The target was ribonuclease P/MRP protein subunit POP5 from Encephalitozoon.

Target sequence: MVRIKARYIVVKLRFEGNGSMPGREMLGSVIRSRVCTDYGIHVLSMVGSLVVVEYLPHNQVAVVRCDAPACKYVLFTIATIGEVSDLKCSMSVLWVSGILKRAMRRILRYVEKERVRK

Starting binder: EREREREREYEREMRNFIKNLREVTGGDREFIREFIRRMERVIEEGRFEEKRGAMEKAIEEMRRMLQ

Folding the sequences together gives this model.
């Protein structure tokens, strides 16, 4: 079997409301579940490996890892998700990389940009 | 005022999203058509009123990609 390449999606998060922010595992579970809602059961096996590999809730940014064939479905879901566990949330895709180190550099750049933007 | 700034932010984010989507899908026309249909459904549901304008502009851009 050919090894499936990973994709790392850098995601900006916007949480609104008075609820507690979700944990890393809850965030990943909600995204995975929503992909199945959006695209049906036949995409489920493609997103079984989806995981949030980096999550900075105070900086409102995360990195989602998924298999490359699933990436297009995950991108739509992220762009249109509106809630995580009853907490109003919208998400934006900042960047997609096949290499984790590049995604991590993008997060650092994003955090620095937000610190200066004020 | 604050609403206008947020709308511009959503528009920039949607343009960036389309750029990434095009790259990831390799410009697969069938997928982009399905994506447009799904976005239209999200708009009809009214769940993301703050993003509606940005989503409509994104749909227009994606339609131009299909020509």
């Amino acid at each position: 079997m050919v090894r499936i390449k990973a994709r790392y999606i850098v995601v900006k998060l916007r949480f609104e409301g008075n609820g507690s922010m979700p944990g890393r595992e809850m965030l990943g579970s909600v995204i995975r579940s929503r992909v199945c809602t959006d695209y049906g059961i036949h995409v489920l096996s493609m997103v079984g490996s989806l995981v949030v590999v980096e999550y900075l809730p105070h900086n409102q940014v995360a990195v989602v890892r998924c298999d490359a064939p699933a990436c297009k479905y995950v991108l739509f879901t992220i762009a249109t998700i509106g809630e995580v566990s009853d907490l109003k949330c919208s998400m934006s895709v900042l960047w997609v990389s096949g290499i984790l180190k590049r995604a991590m550099r993008r997060i650092l750049r994003y955090v620095e940009k937000e610190r200066v933007r004020k | 005022e604050r609403e206008r700034e947020r709308e511009r932010e959503y528009e920039r984010e949607m343009r960036n999203f389309i750029k990434n989507l095009r790259e990831v899908t390799g410009g697969d026309r069938e997928f982009i058509r399905e994506f447009i249909r799904r976005m239209e459904r999200v708009i009809e549901e009214g769940r993301f009123e703050e993003k509606r304008g940005a989503m409509e502009k994104a749909i227009e851009e994606m339609r131009r990609m299909l020509q």

Nothing was measured in the laboratory; all structures and effects on binding were computed predictions.

## Variant 1: positions 10 and 35

Changing the binder's tyrosine 10 to glycine and phenylalanine 35 to threonine was flagged as a large predicted affinity gain. In helix 1, Gly10 gave up the tyrosine's contact with target Arg14; in helix 2, Thr35 still touched target Phe76. Binder Phe17 now reached Phe76 too, while binder Leu21 met target Lys72 and binder Arg47 paired with target Asp38. Removing bulk may have let the helices settle better, although neither change was tested alone. This variant became the incumbent.

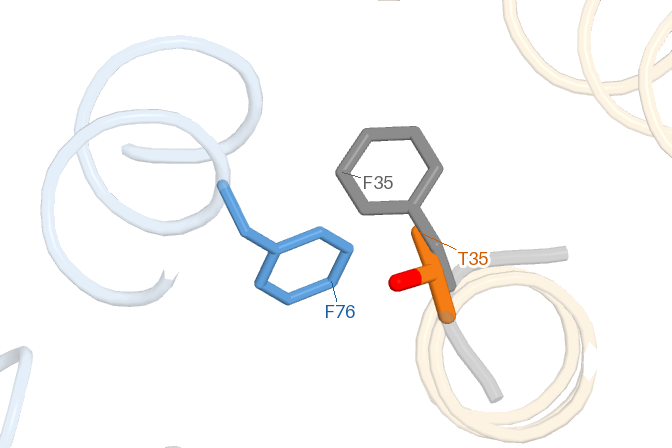
Phenylalanine 35 to threonine beside target Phe76, with the old side chain gray, the new one orange and target residues blue. These views use one predicted model apiece and draw its polar contacts as dashes; the discussion ignores those that don't recur across predictions.

## Variant 2: positions 17 and 21

With phenylalanine 17 to leucine and leucine 21 to methionine, both in helix 1, the variant was predicted to bind far less strongly than the incumbent. Leu17 kept target Leu75 and Ala79 but lost Phe76, and position 21 moved from target Lys72 to Leu75. The aromatic ring probably covered this hydrophobic patch better, though the methionine may have contributed. Neither change was kept.

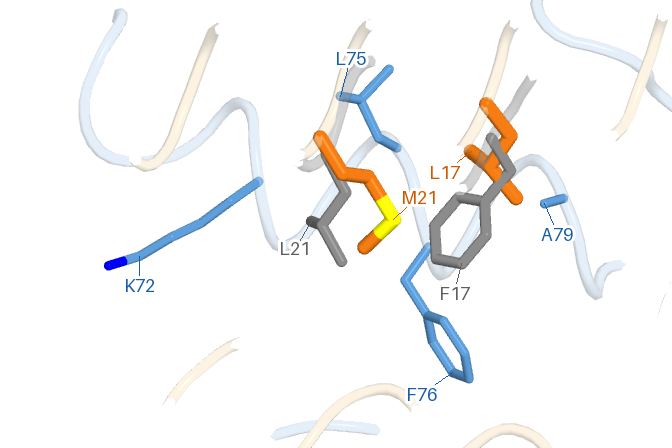
Phenylalanine 17 to leucine and leucine 21 to methionine, with target Lys72, Leu75, Phe76 and Ala79.

## Variant 3: positions 38 and 48

The changes were arginine 38 to lysine and phenylalanine 48 to valine, and the binder's modelled hold became tighter. Lys38, in helix 2, preserved the hydrogen bond to target Asp38's backbone and the packing against Tyr39 and Phe76. In the binder's loop, Val48 retained target Thr80 but shed Ile81, Gly82 and Ser90. Hydrogen bonds returned between binder Glu13 and target Ser92, and between binder Lys51 and target Ala79's backbone, so smaller side chains perhaps eased the fit elsewhere. Both changes were carried forward.

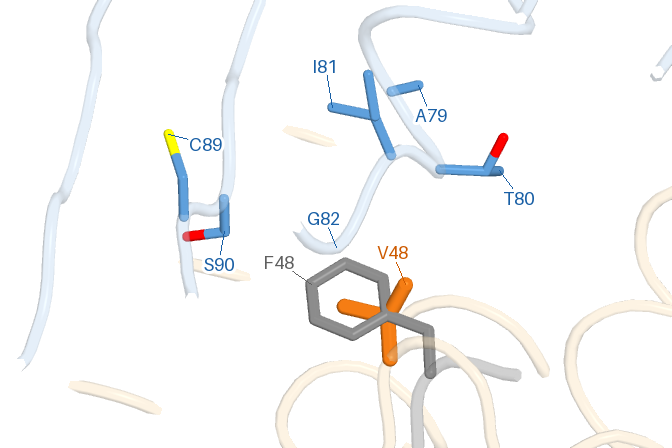
Phenylalanine 48 to valine near target Thr80, Ile81, Gly82 and Ser90.

## Variant 4: positions 24 and 48

Once valine 24 to proline and valine 48 to glutamate were introduced, the design became a much weaker binder in the prediction. It adopted a different pose: position 24 left target Cys71, Lys72 and Leu75 for Ile99, and position 48 left target Thr80 for Tyr39. Proline lacks the backbone hydrogen that helices use and may have distorted helix 1; a charge beside Thr80 may also have been unwelcome. The incumbent stayed.

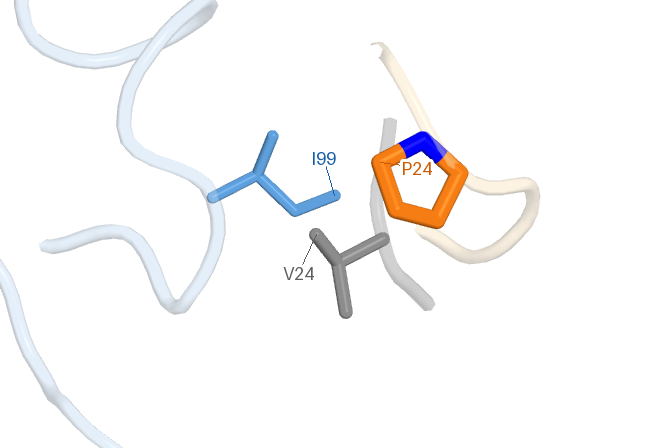
Valine 24 to proline near target Ile99, with the old binder laid onto the new pose.

## Variant 5: positions 38 and 39

Lysine 38 to methionine with methionine 39 to leucine was flagged as making little difference to predicted affinity. Both helix 2 positions still touched target Phe76, and Met38 lay against target Asp38 and Tyr39 without the lysine's hydrogen bond. This suggested that packing by a long side chain could stand in for that bond. The pair was not adopted.

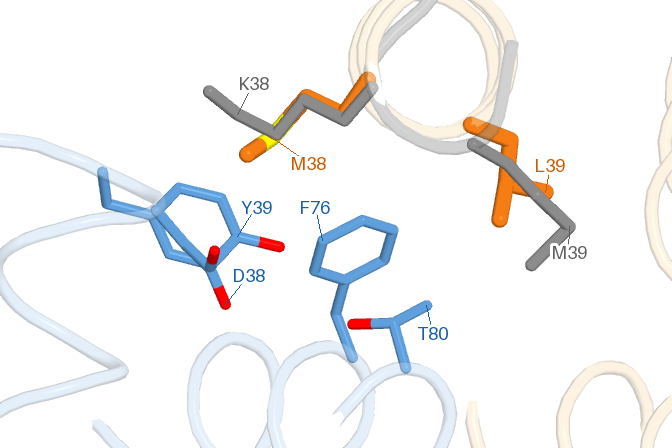
Lysine 38 to methionine and methionine 39 to leucine, with target Asp38, Tyr39, Phe76 and Thr80.

## Variant 6: positions 20 and 42

The variant carrying asparagine 20 to glutamine and valine 42 to isoleucine was expected to bind about as strongly as the incumbent. In helix 1, the longer Gln20 added contact with target Val93 and a hydrogen bond to Val96's backbone. Ile42, in helix 2, rested on target Thr80 as valine had. The added contacts brought no evident benefit, and the incumbent remained.

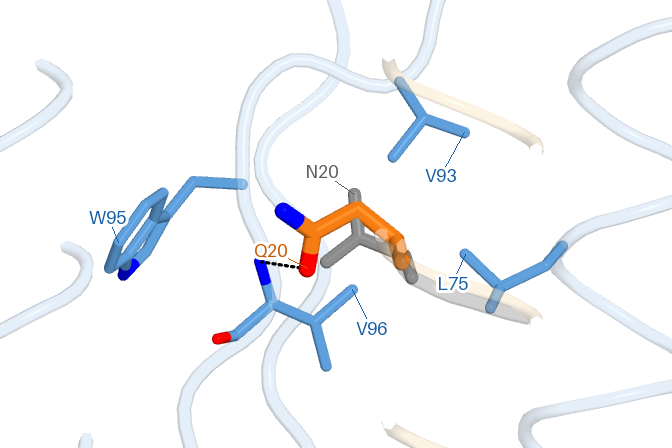
Asparagine 20 to glutamine among target Leu75, Val93, Trp95 and Val96.

## Variant 7: positions 38 and 55

The changes were lysine 38 to isoleucine and methionine 55 to tyrosine; the predicted hold was far looser. The binder could not be placed reliably, so no new contacts could explain the result. Branched isoleucine may have fitted poorly where lysine had lain along target Tyr39 and Phe76, or tyrosine may have crowded helix 3, where Met55 had only grazed target Thr80. Both were dropped.

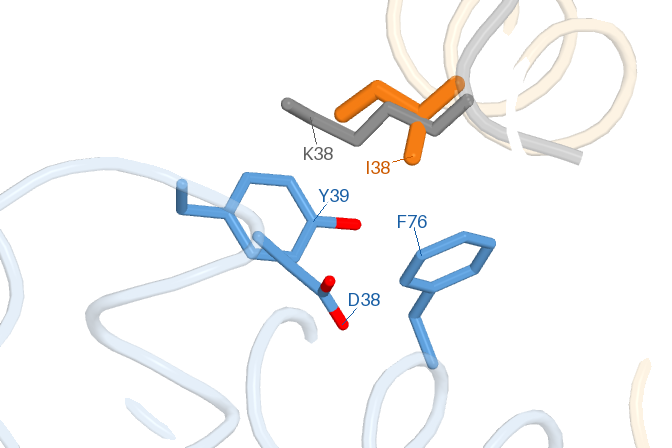
Lysine 38 to isoleucine, with target Asp38, Tyr39 and Phe76.

## Variant 8: positions 20 and 48

After asparagine 20 to serine and valine 48 to isoleucine, the modelled binder was neither appreciably tighter nor weaker. Ser20 touched target Leu75 instead of Val96, while Ile48 extended from target Thr80 to Ile81 and Gly82. Phenylalanine had also covered those residues, which suggested that broad coverage of this target loop was not decisive. The incumbent was retained.

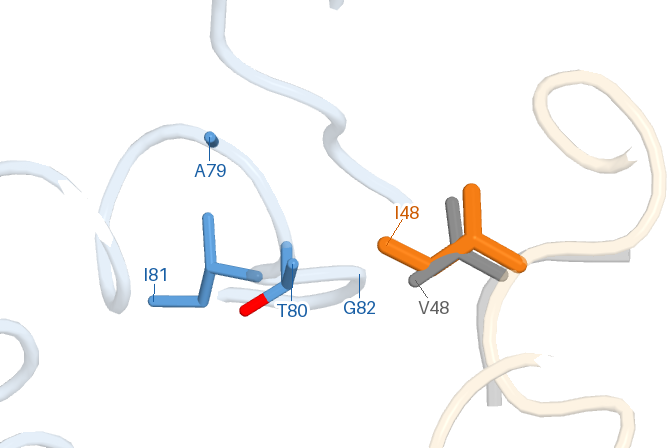
Valine 48 to isoleucine beside target Ala79, Thr80, Ile81 and Gly82.

## Variant 9: positions 20 and 23

Asparagine 20 to leucine with glutamate 23 to arginine was flagged as a predicted affinity gain. Where Asn20 had met only target Val96, Leu20 spread across Val93, Trp95 and Val96. Arg23, also in helix 1, just brushed target Trp95 and Val96; the glutamate had made no lasting contact. Matching a hydrophobic side chain to this hydrophobic strand was the likelier cause, though it was not isolated. Both changes entered the incumbent.

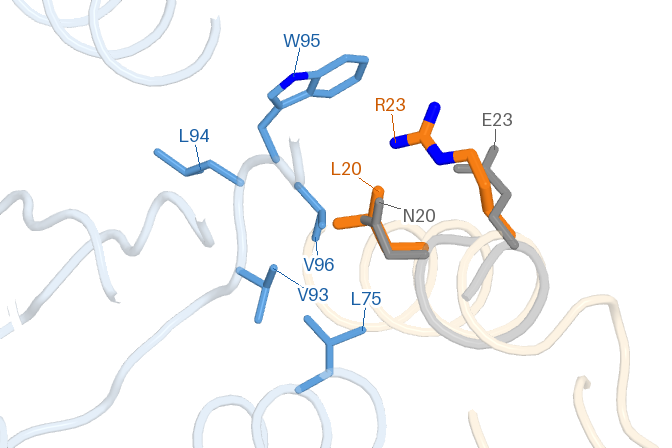
Asparagine 20 to leucine and glutamate 23 to arginine near target Val93, Trp95 and Val96.

## Variant 10: positions 31 and 50

With phenylalanine 31 to tyrosine and glutamate 50 to leucine, the variant was computed to bind far less strongly than the incumbent. In helix 2, Tyr31 kept target Lys72 and Tyr73 but exchanged packing against Tyr39 for hydrogen bonds to that residue and Lys72's backbone. In helix 3, Leu50 replaced a salt bridge to target Lys88 with contacts to Glu16, Cys89 and Ser90. Burying a hydroxyl can cost more than its hydrogen bonds repay, but either change could have been responsible. Neither was kept.

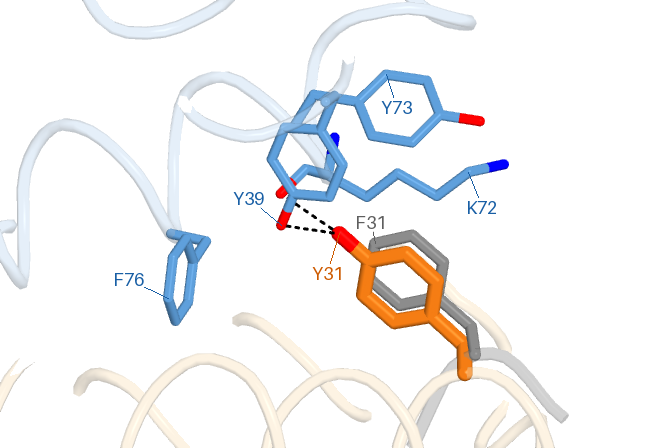
Phenylalanine 31 to tyrosine among target Tyr39, Lys72, Tyr73 and Phe76.

## Variant 11: positions 24 and 47

The changes were valine 24 to glutamate and arginine 47 to glutamate, and the predicted hold stayed about the same. Glu24 kept target Cys71 and Leu75, lost Lys72 and formed a salt bridge with Arg7. In the binder's loop, Glu47 traded the bridge to target Asp38 for one to Arg34, formerly a like-charged neighbour. These exchanges may have roughly cancelled, and the incumbent stood.

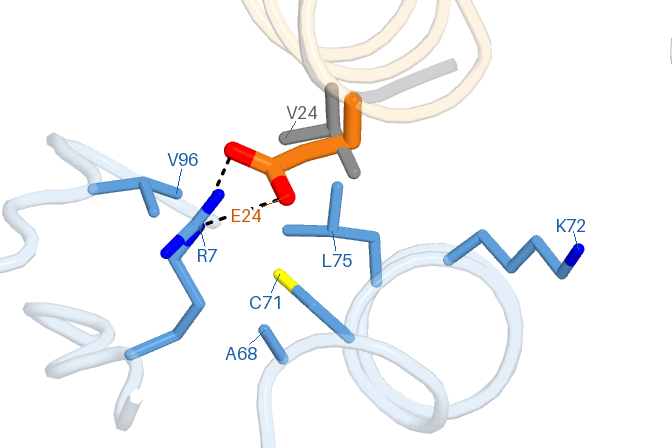
Valine 24 to glutamate, with target Arg7, Cys71, Lys72 and Leu75.

## Variant 12: positions 38 and 48

Once lysine 38 to glutamate and valine 48 to threonine were introduced, expected binding was essentially unchanged. Glu38 lost the hydrogen bond to target Asp38 but still lay against Tyr39 and Phe76, again suggesting that packing mattered more than charge here. Thr48 kept the valine's contacts and added a hydrogen bond to target Thr80's backbone. The bridge from binder Glu50 to target Lys88 disappeared without a net penalty. The changes were not carried forward.

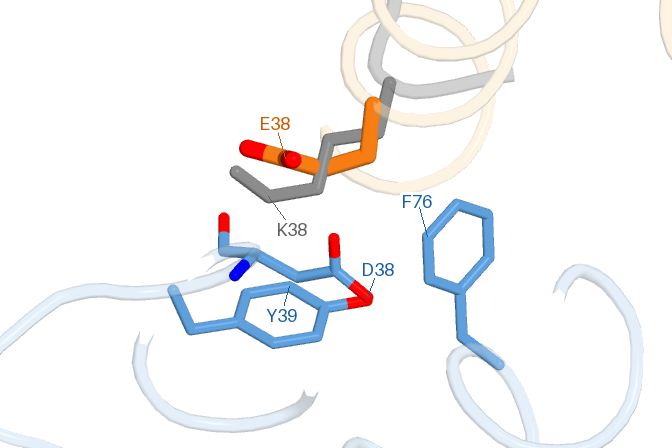
Lysine 38 to glutamate beside target Asp38, Tyr39 and Phe76.

## Variant 13: positions 20 and 25

Leucine 20 to isoleucine with threonine 25 to arginine was flagged as a large predicted affinity loss. Ile20 exchanged target Trp95 for Leu75. Arg25 brought a positive charge against target Lys72, where threonine had been neutral, and binder Leu21 and Val24 both lost touch with that lysine. Repulsion plausibly unsettled this end of helix 1, perhaps compounded by isoleucine's different shape. The incumbent stayed.

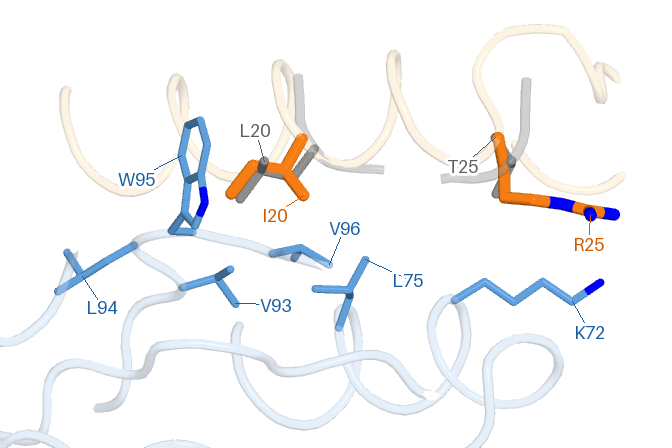
Leucine 20 to isoleucine and threonine 25 to arginine, with target Lys72, Leu75, Val93, Trp95 and Val96.

## Variant 14: positions 9 and 14

The variant with glutamate 9 to glycine and methionine 14 to glutamine was predicted to bind much less strongly than the incumbent. Gly9 forfeited the salt bridges to target Lys12 and Arg14, and Gln14 lost a faint contact with target Ala79. The pose shifted and binder Glu13 also parted from Arg14. New contacts, including binder Asp28 with target Lys72, apparently could not offset the lost charge pairing or a possibly less stable helix 1. Both changes were discarded.

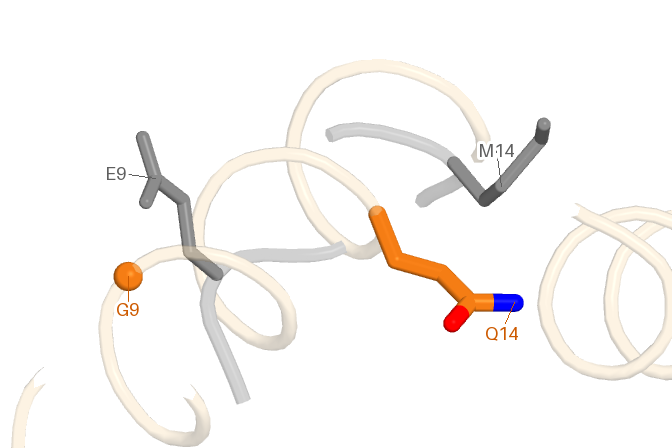
Glutamate 9 to glycine and methionine 14 to glutamine, with the old binder laid onto the new pose and no target residue near enough to draw.

## Variant 15: positions 13 and 17

The changes were glutamate 13 to tryptophan and phenylalanine 17 to isoleucine; the modelled hold was far looser. Trp13 touched target Ala79 and Ser92 but lost the salt bridge to Arg14 and hydrogen bond to Ser92. Ile17 kept target Ala79 while losing Leu75 and Phe76, and binder Glu9's salt bridges also went. Helix 1 seemed to have lost polar and hydrophobic anchors together, and the pair was rejected.

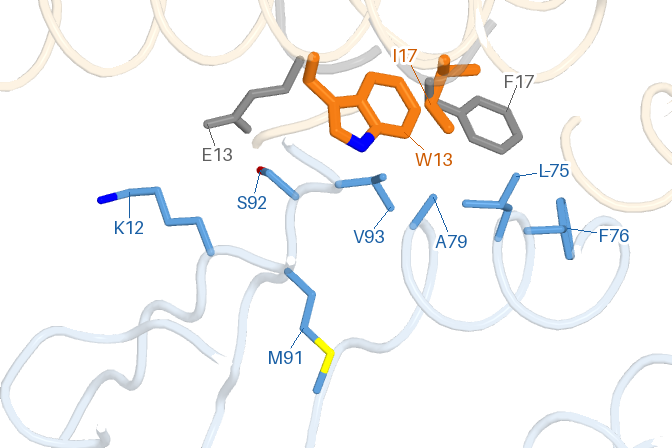
Glutamate 13 to tryptophan and phenylalanine 17 to isoleucine, with target Leu75, Phe76, Ala79 and Ser92.

## Variant 16: positions 31 and 50

With phenylalanine 31 to leucine and glutamate 50 to aspartate in place, the design became a weaker predicted binder. Leu31 kept target Lys72 but no longer reached Tyr39 or Tyr73. The shorter Asp50 lost the bridge to target Lys88 and sat near the like-charged target Glu16. Both substitutions preserved general chemistry but apparently lacked the necessary reach. Neither was adopted.

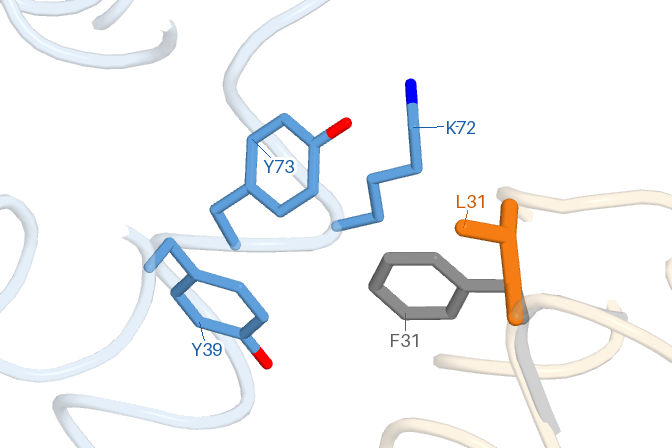
Phenylalanine 31 to leucine near target Tyr39, Lys72 and Tyr73.

## Variant 17: positions 13 and 47

Glutamate 13 to tryptophan with arginine 47 to tyrosine was flagged as a predicted affinity loss. Trp13 again gave up target Arg14, though it hydrogen-bonded to Ala79's backbone, and binder Asn16 lost its bonds to target Val93 and Leu94. Tyr47 surrendered the bridge to target Asp38 and only skimmed Gly82 and Glu83. Both Trp13 variants fared poorly, which implicated the bulky ring without isolating it. The incumbent remained.

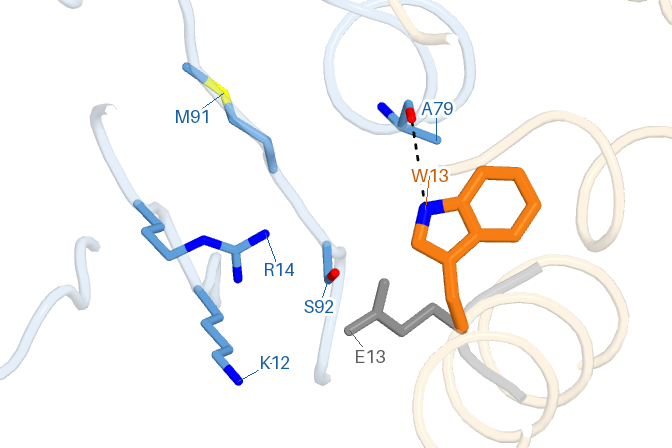
Glutamate 13 to tryptophan among target Lys12, Arg14, Ala79, Met91 and Ser92.

## The resulting design

Variant 9 was the best overall, with a confidently modelled interface and far stronger predicted binding than the start. It carried Gly10, Leu20, Arg23, Thr35, Lys38 and Val48.

Final binder: EREREREREGEREMRNFIKLLRRVTGGDREFIRETIRKMERVIEEGRVEEKRGAMEKAIEEMRRMLQ

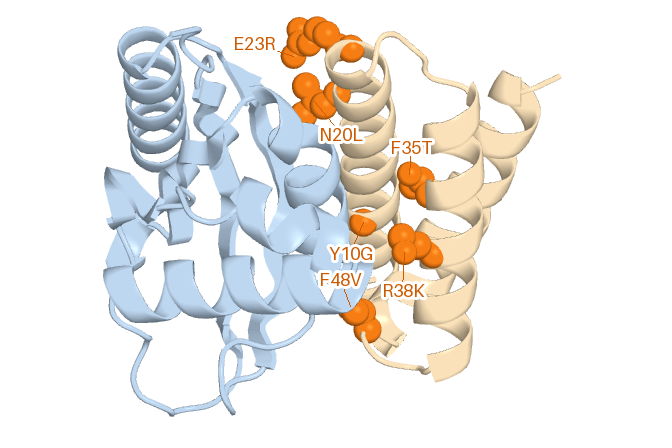
The final complex, with the target pale blue, the binder pale orange and side chains that differ from the start as orange spheres.

Because changes came in pairs, preferences at single positions remained inferences. The predictions favored a hydrophobic centre on the binder: Phe17 against target Leu75, Phe76 and Ala79; Leu20 against target Val93, Trp95 and Val96; and Phe31 against target Tyr39, Lys72 and Tyr73. Beside it, they favored glutamates at binder positions 9 and 13 facing target Lys12 and Arg14, with binder Asn16 and Lys51 hydrogen-bonding to the target's backbone. Modest side chains sufficed at binder positions 35 and 48, while position 38 accepted long, flexible ones regardless of charge.

The predictions argued against giving the binder proline at 24, positive charge at 25, glycine at 9 or tryptophan at 13, and against replacing Phe17 or Phe31, even with close relatives.